Researcher: The target is a carboxymuconolactone decarboxylase-like domain-containing protein from Bacillota, and the binder is an antibody Fv.

Target: MSYIDERKENGEMNKELVKSAPEIMKAFGDLHAEYTKESATTLVEKEMVALGISITIKCIPCMLAHITSFKKAGGTREQLVDVIKTCILMNGGPGTAYGAKALKMYDELD

Starting design: VH: EVQLVESGAEVKKPGASVKVSCKASGYDIDDDDITWVRQAPGQGLEWMGWIKTYDGLMNYAQRLQGRVTMTTDTSTSTAYMELRSLRSDDTAVYYCAREIYRINGENVNALYPWGQGTLVTVSS VL: DIQMTQSPSSLSASVGDRVTITCRASQSVRKKLNWYQQKPGKAPKLLISAASILHSGVPSRFSGSGSGTDFTLTISSLQPDDFATYYCQQSYSSPYTFGQGTKLEIK

The two are predicted to dock like this:
Amino acid sequence: MSYIDERKENGEMNKELVKSAPEIMKAFGDLHAEYTKESATTLVEKEMVALGISITIKCIPCMLAHITSFKKAGGTREQLVDVIKTCILMNGGPGTAYGAKALKMYDELD
Amino acid sequence: EVQLVESGAEVKKPGASVKVSCKASGYDIDDDDITWVRQAPGQGLEWMGWIKTYDGLMNYAQRLQGRVTMTTDTSTSTAYMELRSLRSDDTAVYYCAREIYRINGENVNALYPWGQGTLVTVSS
Amino acid sequence: DIQMTQSPSSLSASVGDRVTITCRASQSVRKKLNWYQQKPGKAPKLLISAASILHSGVPSRFSGSGSGTDFTLTISSLQPDDFATYYCQQSYSSPYTFGQGTKLEIK
């Protein structure tokens, strides 16, 4: 199953969570809107941090979502590689394993 | 070519609900956010909210909280906006629009394309 | 919410005139400012994004400038096709509010 298919499946499952817990998920949407505001860091920089965290905690759904947002914001493959280098420095083997997955996601997802 | 086609005009009584559809063609609707904007007769544009078509997260205008629900159906590439407890001041043309994030390599957040608009008339 | 105030609310001008429409935000929106043109009975049409980026297919007589709180849409030589209402919109902070509109009438 491709990462395109996996992202779609995760999105559909999340829609069921929204239906089941609409109030908390609406609050989460509002948090997301606040997060994307321009501030001391650009949106690309914010997504780079989120990717570093997502790779480190090994959250595949988080990585799929943040790779998508990163690309929409104009994040480059070279910037992603730099994030992965930090993950390798800080986490070793898991940084390589999940970093490789993140890179594949970038190449597959639009 | 990316297009958004909305459902036809509707006439409703106060207290009823309306659900406007917005069908995408030329791209997979799951790849972008859909924004809804309305315009009362002779008035300006009022931002209603957005829905992330990927995961269903939404952000609604405060004035519409509790009365609006935005959804998507991936199998038909269609977004929906439902407005409940209609009042006469909800009479408006309702537009859907795609949010685009990059133009000429620059990061932007603009609305293109727009649907043709759906007139909803609320009268007794 | 960020309030967007357009000036003037309406204006009349002749073909060939230079027309300037302003948009003021109640707080900084940096460069996150879009301009739309709307003709009667039609959906709005994107003209300019990120304060100054001309959308594909928009005539070069249109231009945008500004950042922070003060923005300007300029039509360098008004044409008959430019009769419309113009809206600014900030895309910096939800809710992504619009200005009240500027109706441009051709004398």
């Amino acid at each position: 199953m491709s990462y395109i298919d996996e992202r779609k499946e995760n999105g559909e499952m999340n829609k069921e969570l929204v239906k089941s817990a609409p109030e908390i998920m609406k609050a989460f949407g509002d948090l997301h809107a606040e997060y994307t505001k321009e501030s001391a860091t650009t949106l690309v920089e914010k997504e780079m941090v989120a990717l570093g965290i997502s790779i480190t905690i090994k959250c595949i759904p988080c990585m799929l979502a943040h790779i998508t947002s990163f690309k929409k914001a104009g994040g480059t493959r070279e910037q992603l590689v730099d994030v992965i280098k930090t993950c390798i420095l800080m986490n070793g083997g898991p940084g390589t394993a999940y970093g490789a997955k993140a890179l594949k996601m970038y190449d597959e997802l639009d | 070519e990316v297009q958004l086609v909305e459902s036809g005009a509707e006439v409703k009584k106060p207290g009823a609900s309306v659900k406007v559809s917005c069908k995408a063609s030329g791209y997979d609707i799951d790849d972008d956010d859909i924004t809804w904007v309305r315009q009362a007769p002779g008035q300006g544009l009022e931002w209603m909210g957005w829905i992330k078509t990927y995961d269903g997260l939404m952000n609604y205008a405060q004035r519409l909280q509790g009365r609006v629900t935005m959804t998507t159906d991936t199998s038909t590439s269609t977004a929906y906006m439902e407005l409940r407890s209609l009042r006469s001041d909800d009479t408006a043309v309702y537009y859907c629009a795609r949010e685009i994030y990059r133009i000429n390599g620059e990061n932007v957040n603009a609305l293109y394309p727009w649907g043709q608009g759906t007139l909803v008339t609320v009268s007794s | 919410d960020i309030q967007m105030t357009q000036s003037p609310s309406s204006l009349s001008a002749s073909v060939g005139d230079r027309v300037t429409i302003t948009c003021r935000a109640s707080q900084s929106v940096r460069k996150k400012l879009n301009w739309y043109q709307q003709k009667p009975g039609k959906a709005p049409k994107l003209l300019i994004s990120a304060a100054s980026i001309l959308h594909s297919g928009v005539p070069s007589r249109f231009s945008g400038s500004g950042s922070g709180t003060d923005f300007t849409l300029t039509i360098s030589s008004l044409q008959p096709d430019d009769f419309a209402t113009y809206y600014c919109q900030q895309s910096y902070s939800s809710p992504y509010t619009f200005g009240q509109g500027t109706k441009l009438e051709i004398k």

Where is the site?

Modeller: Numbering sequentially along each chain, it covers helical target residues from Arg7 to Ala33 and around Lys72, plus a loop at Lys37 to Ser39. All structures and outcomes here are predicted, and none is measured.

Researcher: The first candidate is heavy Leu57→Ala. This CDR-H2 leucine rests against target Phe28 and His32.

Modeller: It ranks worse than the starting design, with no reliable pose. Alanine is probably too short to cover that aromatic patch.

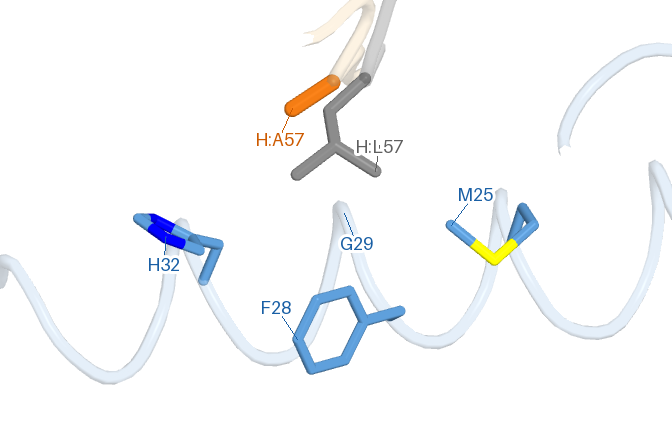
Heavy Leu57→Ala is overlaid on the earlier pose near target Phe28 and His32, with the old side chain gray, the new one orange and target residues blue. Here and below, any dashes link polar atoms that lie close in one sampled model; the discussion ignores those that don't recur across predictions.

Researcher: What about heavy Tyr54→Asp, also in CDR-H2? The ring lies against target Arg7 and Gly11.

Modeller: Predicted binding is about the same, so the incumbent stays. Asp54 forms a salt bridge with Arg7 while heavy Asp31 loses its own, suggesting a mere exchange of partners.

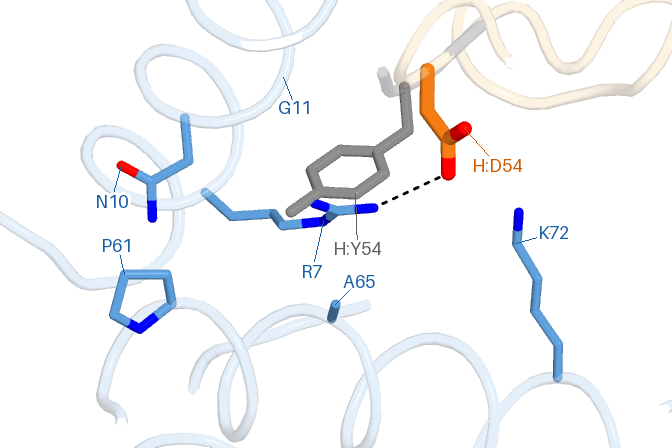
Heavy Tyr54→Asp is shown with target Arg7 and Gly11.

Researcher: Take heavy Asp33→Gly, Asp55→Pro and Met58→Phe with light Tyr92→Phe. Asp33 grazes target Lys72 and Met58 touches Lys26. Asp55 and Tyr92 contact Asn14 and Glu38 respectively, each with a hydrogen bond involving backbone.

Modeller: The set is predicted to destabilize the complex greatly, and its placement is uncertain. Proline could distort CDR-H2, but no single substitution can be blamed.

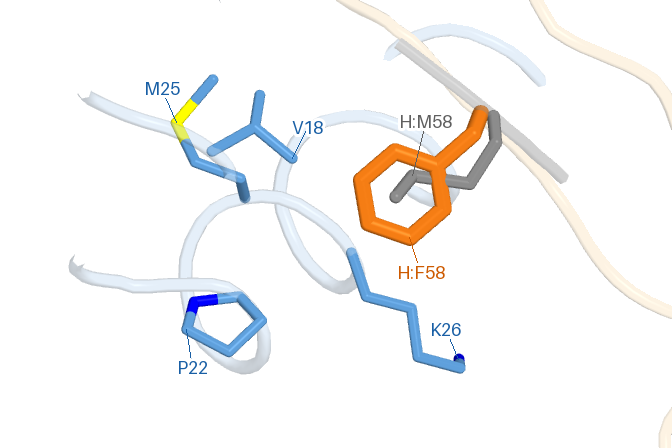
Heavy Met58→Phe is shown with target Val18, Met25 and Lys26.

Researcher: And heavy Lys52→Ile, where the CDR-H2 lysine only brushes target His32?

Modeller: That is computed to be unfavorable and yields no dependable pose. So faint a contact hardly explains the loss.

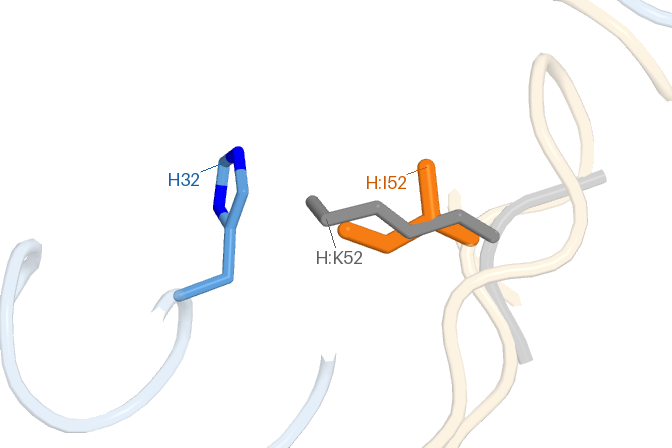
Heavy Lys52→Ile is overlaid on the earlier pose beside target His32.

Researcher: Heavy Asn59, in CDR-H2, hydrogen-bonds to target Asp30 and touches Ala33. How does Asn59→Lys fare?

Modeller: Predicted binding is weaker, and the pose is unresolved. Lysine complements aspartate in charge, but may be too long to replace the amide's hydrogen bond.

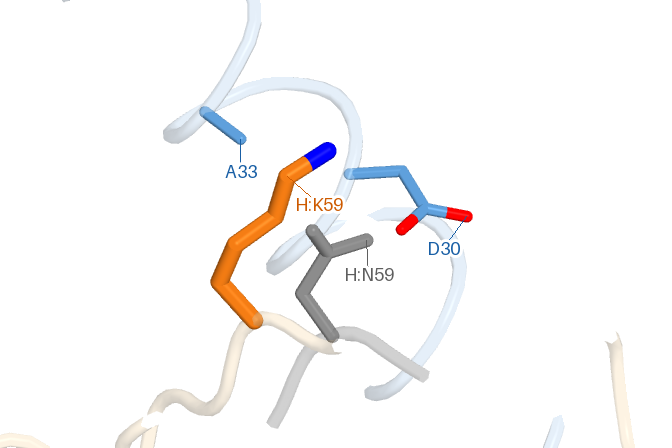
Heavy Asn59→Lys is shown with target Asp30 and Ala33.

Researcher: Consider light Tyr92→Asp in CDR-L3. The tyrosine leans on target Glu38 and hydrogen-bonds to its backbone.

Modeller: The ranking is essentially unchanged, and the incumbent stands. Asp92 puts a like charge near Glu38. New contacts may offset that: heavy Asp30 meets target Lys8, and heavy Asp33 pairs with Lys72.

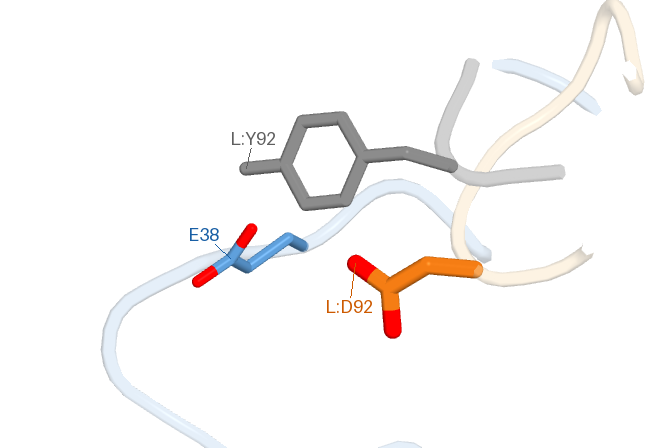
Light Tyr92→Asp is shown beside target Glu38.

Researcher: Another candidate combines heavy Asp31→Asn, Asp33→Val, Asp55→Glu and Gly56→Asp. Asp31, in CDR-H1, has a salt bridge to target Arg7 and a backbone hydrogen bond with Lys72. Asp55 holds Asn14, while Asp33 skims Lys72 and Gly56 skims Lys15 and Val18.

Modeller: Together they are expected to reduce affinity, with no convincing pose. Losing the Arg7 bridge or crowding the glycine's space could contribute, but the effects are inseparable.

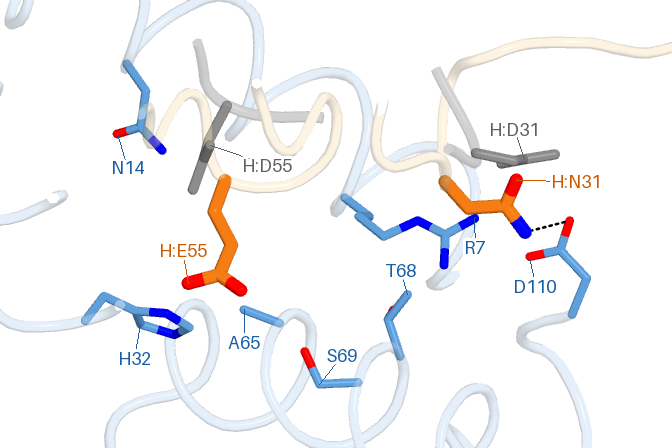
Heavy Asp55→Glu and Asp31→Asn are shown with target residues including Arg7 and Asn14.

Researcher: What of light Arg30→Tyr in CDR-L1? The arginine makes a salt bridge with target Glu38 and a hydrogen bond to the Ser39 backbone.

Modeller: It ranks better and becomes the incumbent. Tyr30 lies against Glu38. Heavy Tyr54 gains a hydrogen bond to the Arg7 backbone, heavy Met58 reaches Val18 and light Tyr92 reaches Lys37, though heavy Gln65 loses its hydrogen bond to Lys26. Exposed salt bridges often contribute little, and the ring may seat the whole Fv better.

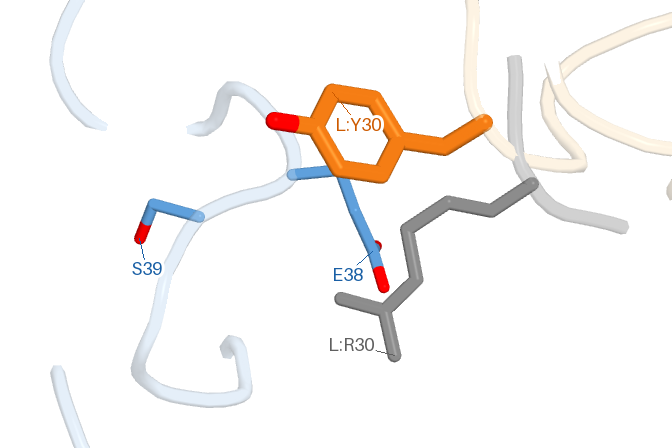
Light Arg30→Tyr is shown with target Glu38 and Ser39.

Researcher: Now heavy Asp31→Ser, Met58→Gly and Asn59→Asp, plus light Tyr96→Arg. On the target, Asp31 engages Arg7 and Lys72, Met58 covers Val18 and Lys26, Asn59 bonds to Asp30, and Tyr96 scarcely reaches Ala33.

Modeller: Predicted binding is far weaker, without a trustworthy pose. Glycine strips away packing and Asp59 would face another acid; both are plausible causes, neither isolated.

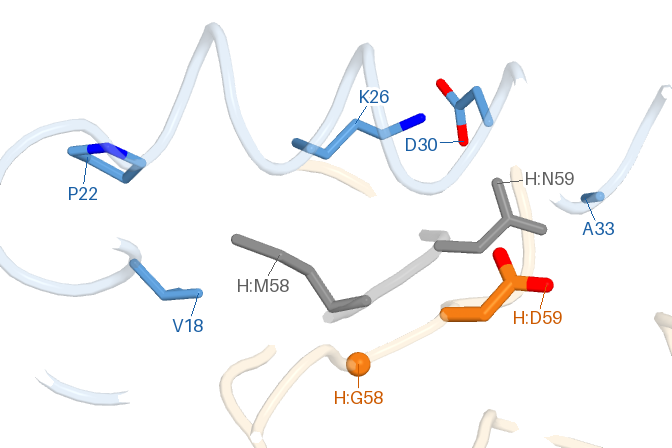
Heavy Met58→Gly and Asn59→Asp are shown with target Val18, Lys26 and Asp30.

Researcher: How about heavy Tyr54→Leu, Asp55→Glu and Gly56→Asp with light Tyr30→Thr? Tyr54 contacts target Arg7 and Gly11, Asp55 holds Asn14, Gly56 grazes Lys15 and Val18, and Tyr30 covers Glu38.

Modeller: This ranks far worse, and no clear pose emerges. It shares Glu55 and Asp56 with an earlier lower-ranked set, which casts suspicion on that pair without proving it responsible.

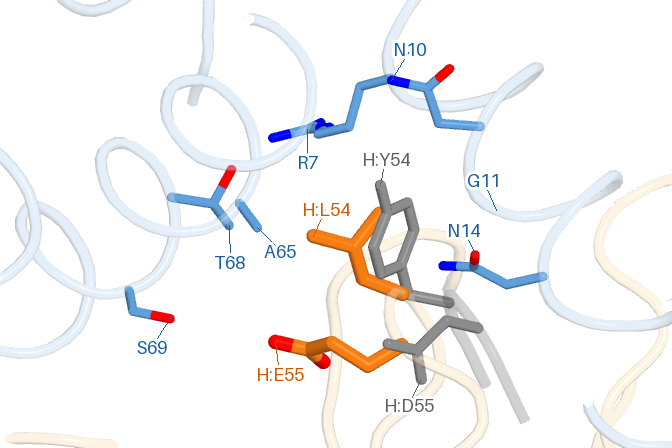
Heavy Tyr54→Leu and Asp55→Glu are shown with target Arg7, Gly11 and Asn14.

Researcher: Heavy Leu57 now sits against target Phe28, Gly29 and His32. What does Leu57→Tyr do?

Modeller: It is computed to be strongly unfavorable, leaving the pose in doubt. Since alanine also loses ground, the patch seems to select for size and shape, with tyrosine probably too bulky.

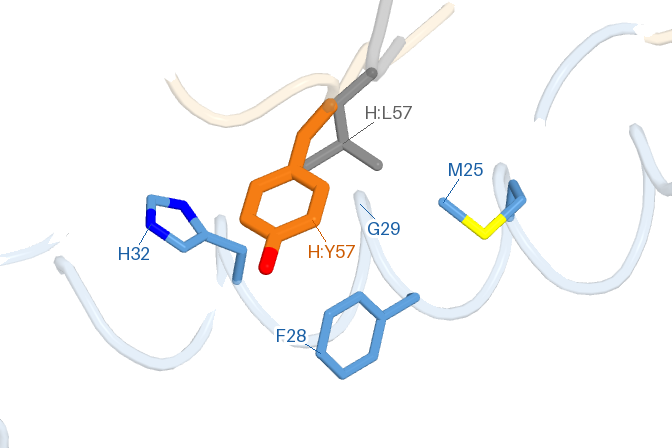
Heavy Leu57→Tyr is shown with target Phe28, Gly29 and His32.

Researcher: And light Tyr92→Gln? In the incumbent, that ring rests on target Lys37 and Glu38.

Modeller: This is predicted to stabilize the complex and is carried forward. Gln92 keeps both contacts and restores the hydrogen bond to the Glu38 backbone. A neutral amide probably suits this spot because it donates that bond without aspartate's repulsion.

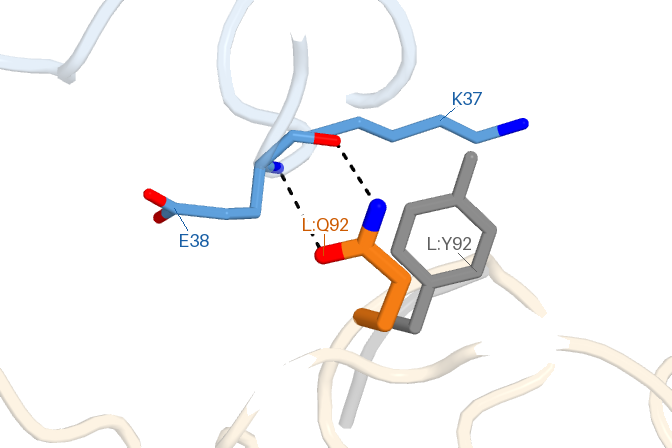
Light Tyr92→Gln is shown with target Lys37 and Glu38.

Researcher: Consider heavy Asp32→Asn, Ile34→Met and Tyr54→Met with light Ser93→Glu. The first two, in CDR-H1, have no lasting target contact. Tyr54 meets target Arg7 and Gly11, and Ser93, in CDR-L3, hydrogen-bonds to Lys37.

Modeller: The combination is expected to enhance affinity, and all four enter the incumbent. Glu93 forms a salt bridge with Lys37, and Met54 lies along Arg7 and Lys8. Asn32 and Met34 still make no steady contact. Heavy Asp28 pairs with Lys8 and heavy Tyr60 touches Lys26, but heavy Asp30 approaches the like-charged Glu12, and heavy Asp31 loses salt bridges to Arg7 and Lys72. Better pairing with the lysines may help, though the credit belongs to the group.

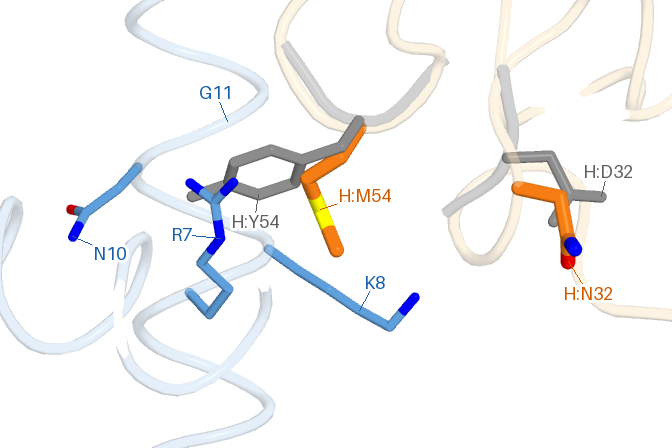
Heavy Tyr54→Met and Asp32→Asn are shown with target Arg7, Lys8 and Gly11.

Researcher: What about heavy Asp31→Tyr? The aspartate retains a backbone hydrogen bond with target Lys72.

Modeller: It ranks about level, so the incumbent remains. Tyr31 keeps that bond and touches target Asp110, while heavy Tyr60 leaves Lys26. The backbone bond apparently tolerates a different side chain.

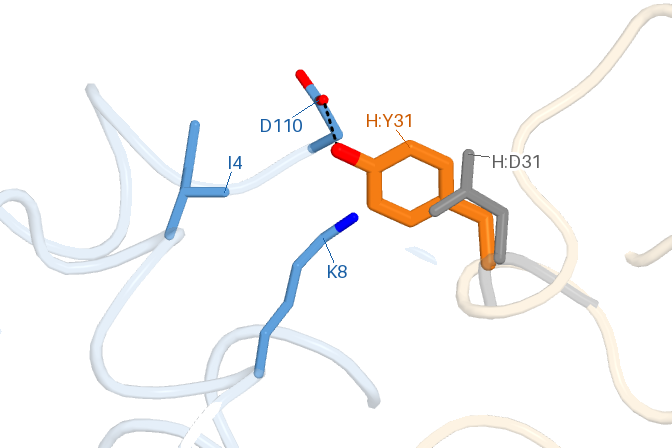
Heavy Asp31→Tyr is shown with target Ile4, Lys8 and Asp110.

Researcher: And heavy Asp55→Met? The aspartate now forms a salt bridge with target Arg7, touches Gly11 and Asn14, and has a backbone hydrogen bond with Asn14.

Modeller: Predicted binding is much weaker. Met55 contacts His32 instead. Heavy Asp31 and Asp33 gain bridges to Arg7 and Lys72, but heavy Asp30 loses Lys8, heavy Thr53 loses Lys15 and light Gln92 loses Lys37. A short acid seems to anchor the loop, consistent with the losses in sets containing proline or glutamate here.

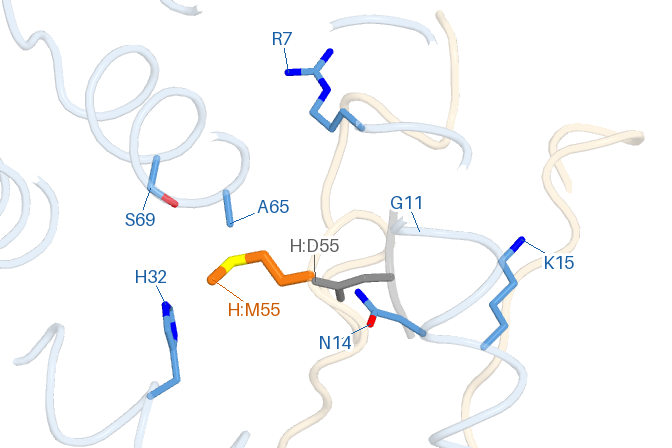
Heavy Asp55→Met is shown with target Arg7, Asn14 and His32.

Researcher: Which design is best overall?

Modeller: The one carrying heavy Asn32, Met34 and Met54 with light Tyr30, Gln92 and Glu93. It ranks far better than the start, and its predicted interface is confident.

Final design: VH: EVQLVESGAEVKKPGASVKVSCKASGYDIDDNDMTWVRQAPGQGLEWMGWIKTMDGLMNYAQRLQGRVTMTTDTSTSTAYMELRSLRSDDTAVYYCAREIYRINGENVNALYPWGQGTLVTVSS VL: DIQMTQSPSSLSASVGDRVTITCRASQSVYKKLNWYQQKPGKAPKLLISAASILHSGVPSRFSGSGSGTDFTLTISSLQPDDFATYYCQQSQESPYTFGQGTKLEIK

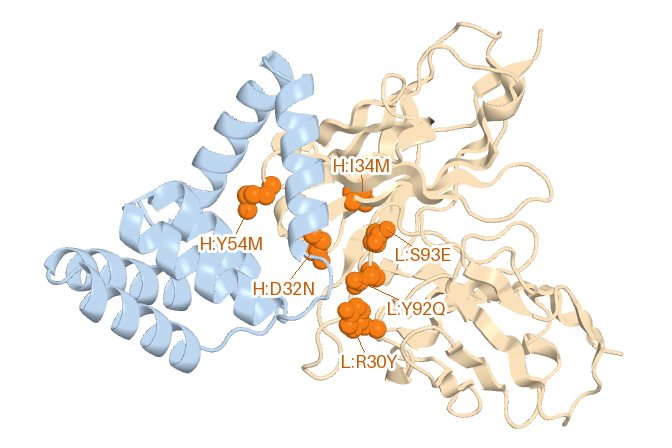
The final complex shows the target in pale blue, the binder in pale orange and the substituted side chains as orange spheres.

Researcher: What does this target want from a binder?

Modeller: The predictions favor a CDR-H2 core with a short acid at heavy 55 for target Arg7 and Asn14, a medium aliphatic side chain at heavy 57 for Phe28 and His32, and a neutral amide at heavy 59 for Asp30. On the light chain, they favor tyrosine at 30 and glutamine at 92 against target Glu38. Glutamate at light 93 complements Lys37, though it appears only in combination. Heavy 31 and 54 allow more variety. The substitutions to avoid are those that shrink or enlarge heavy Leu57, replace heavy Asp55, or put isoleucine at heavy 52 or lysine at heavy 59.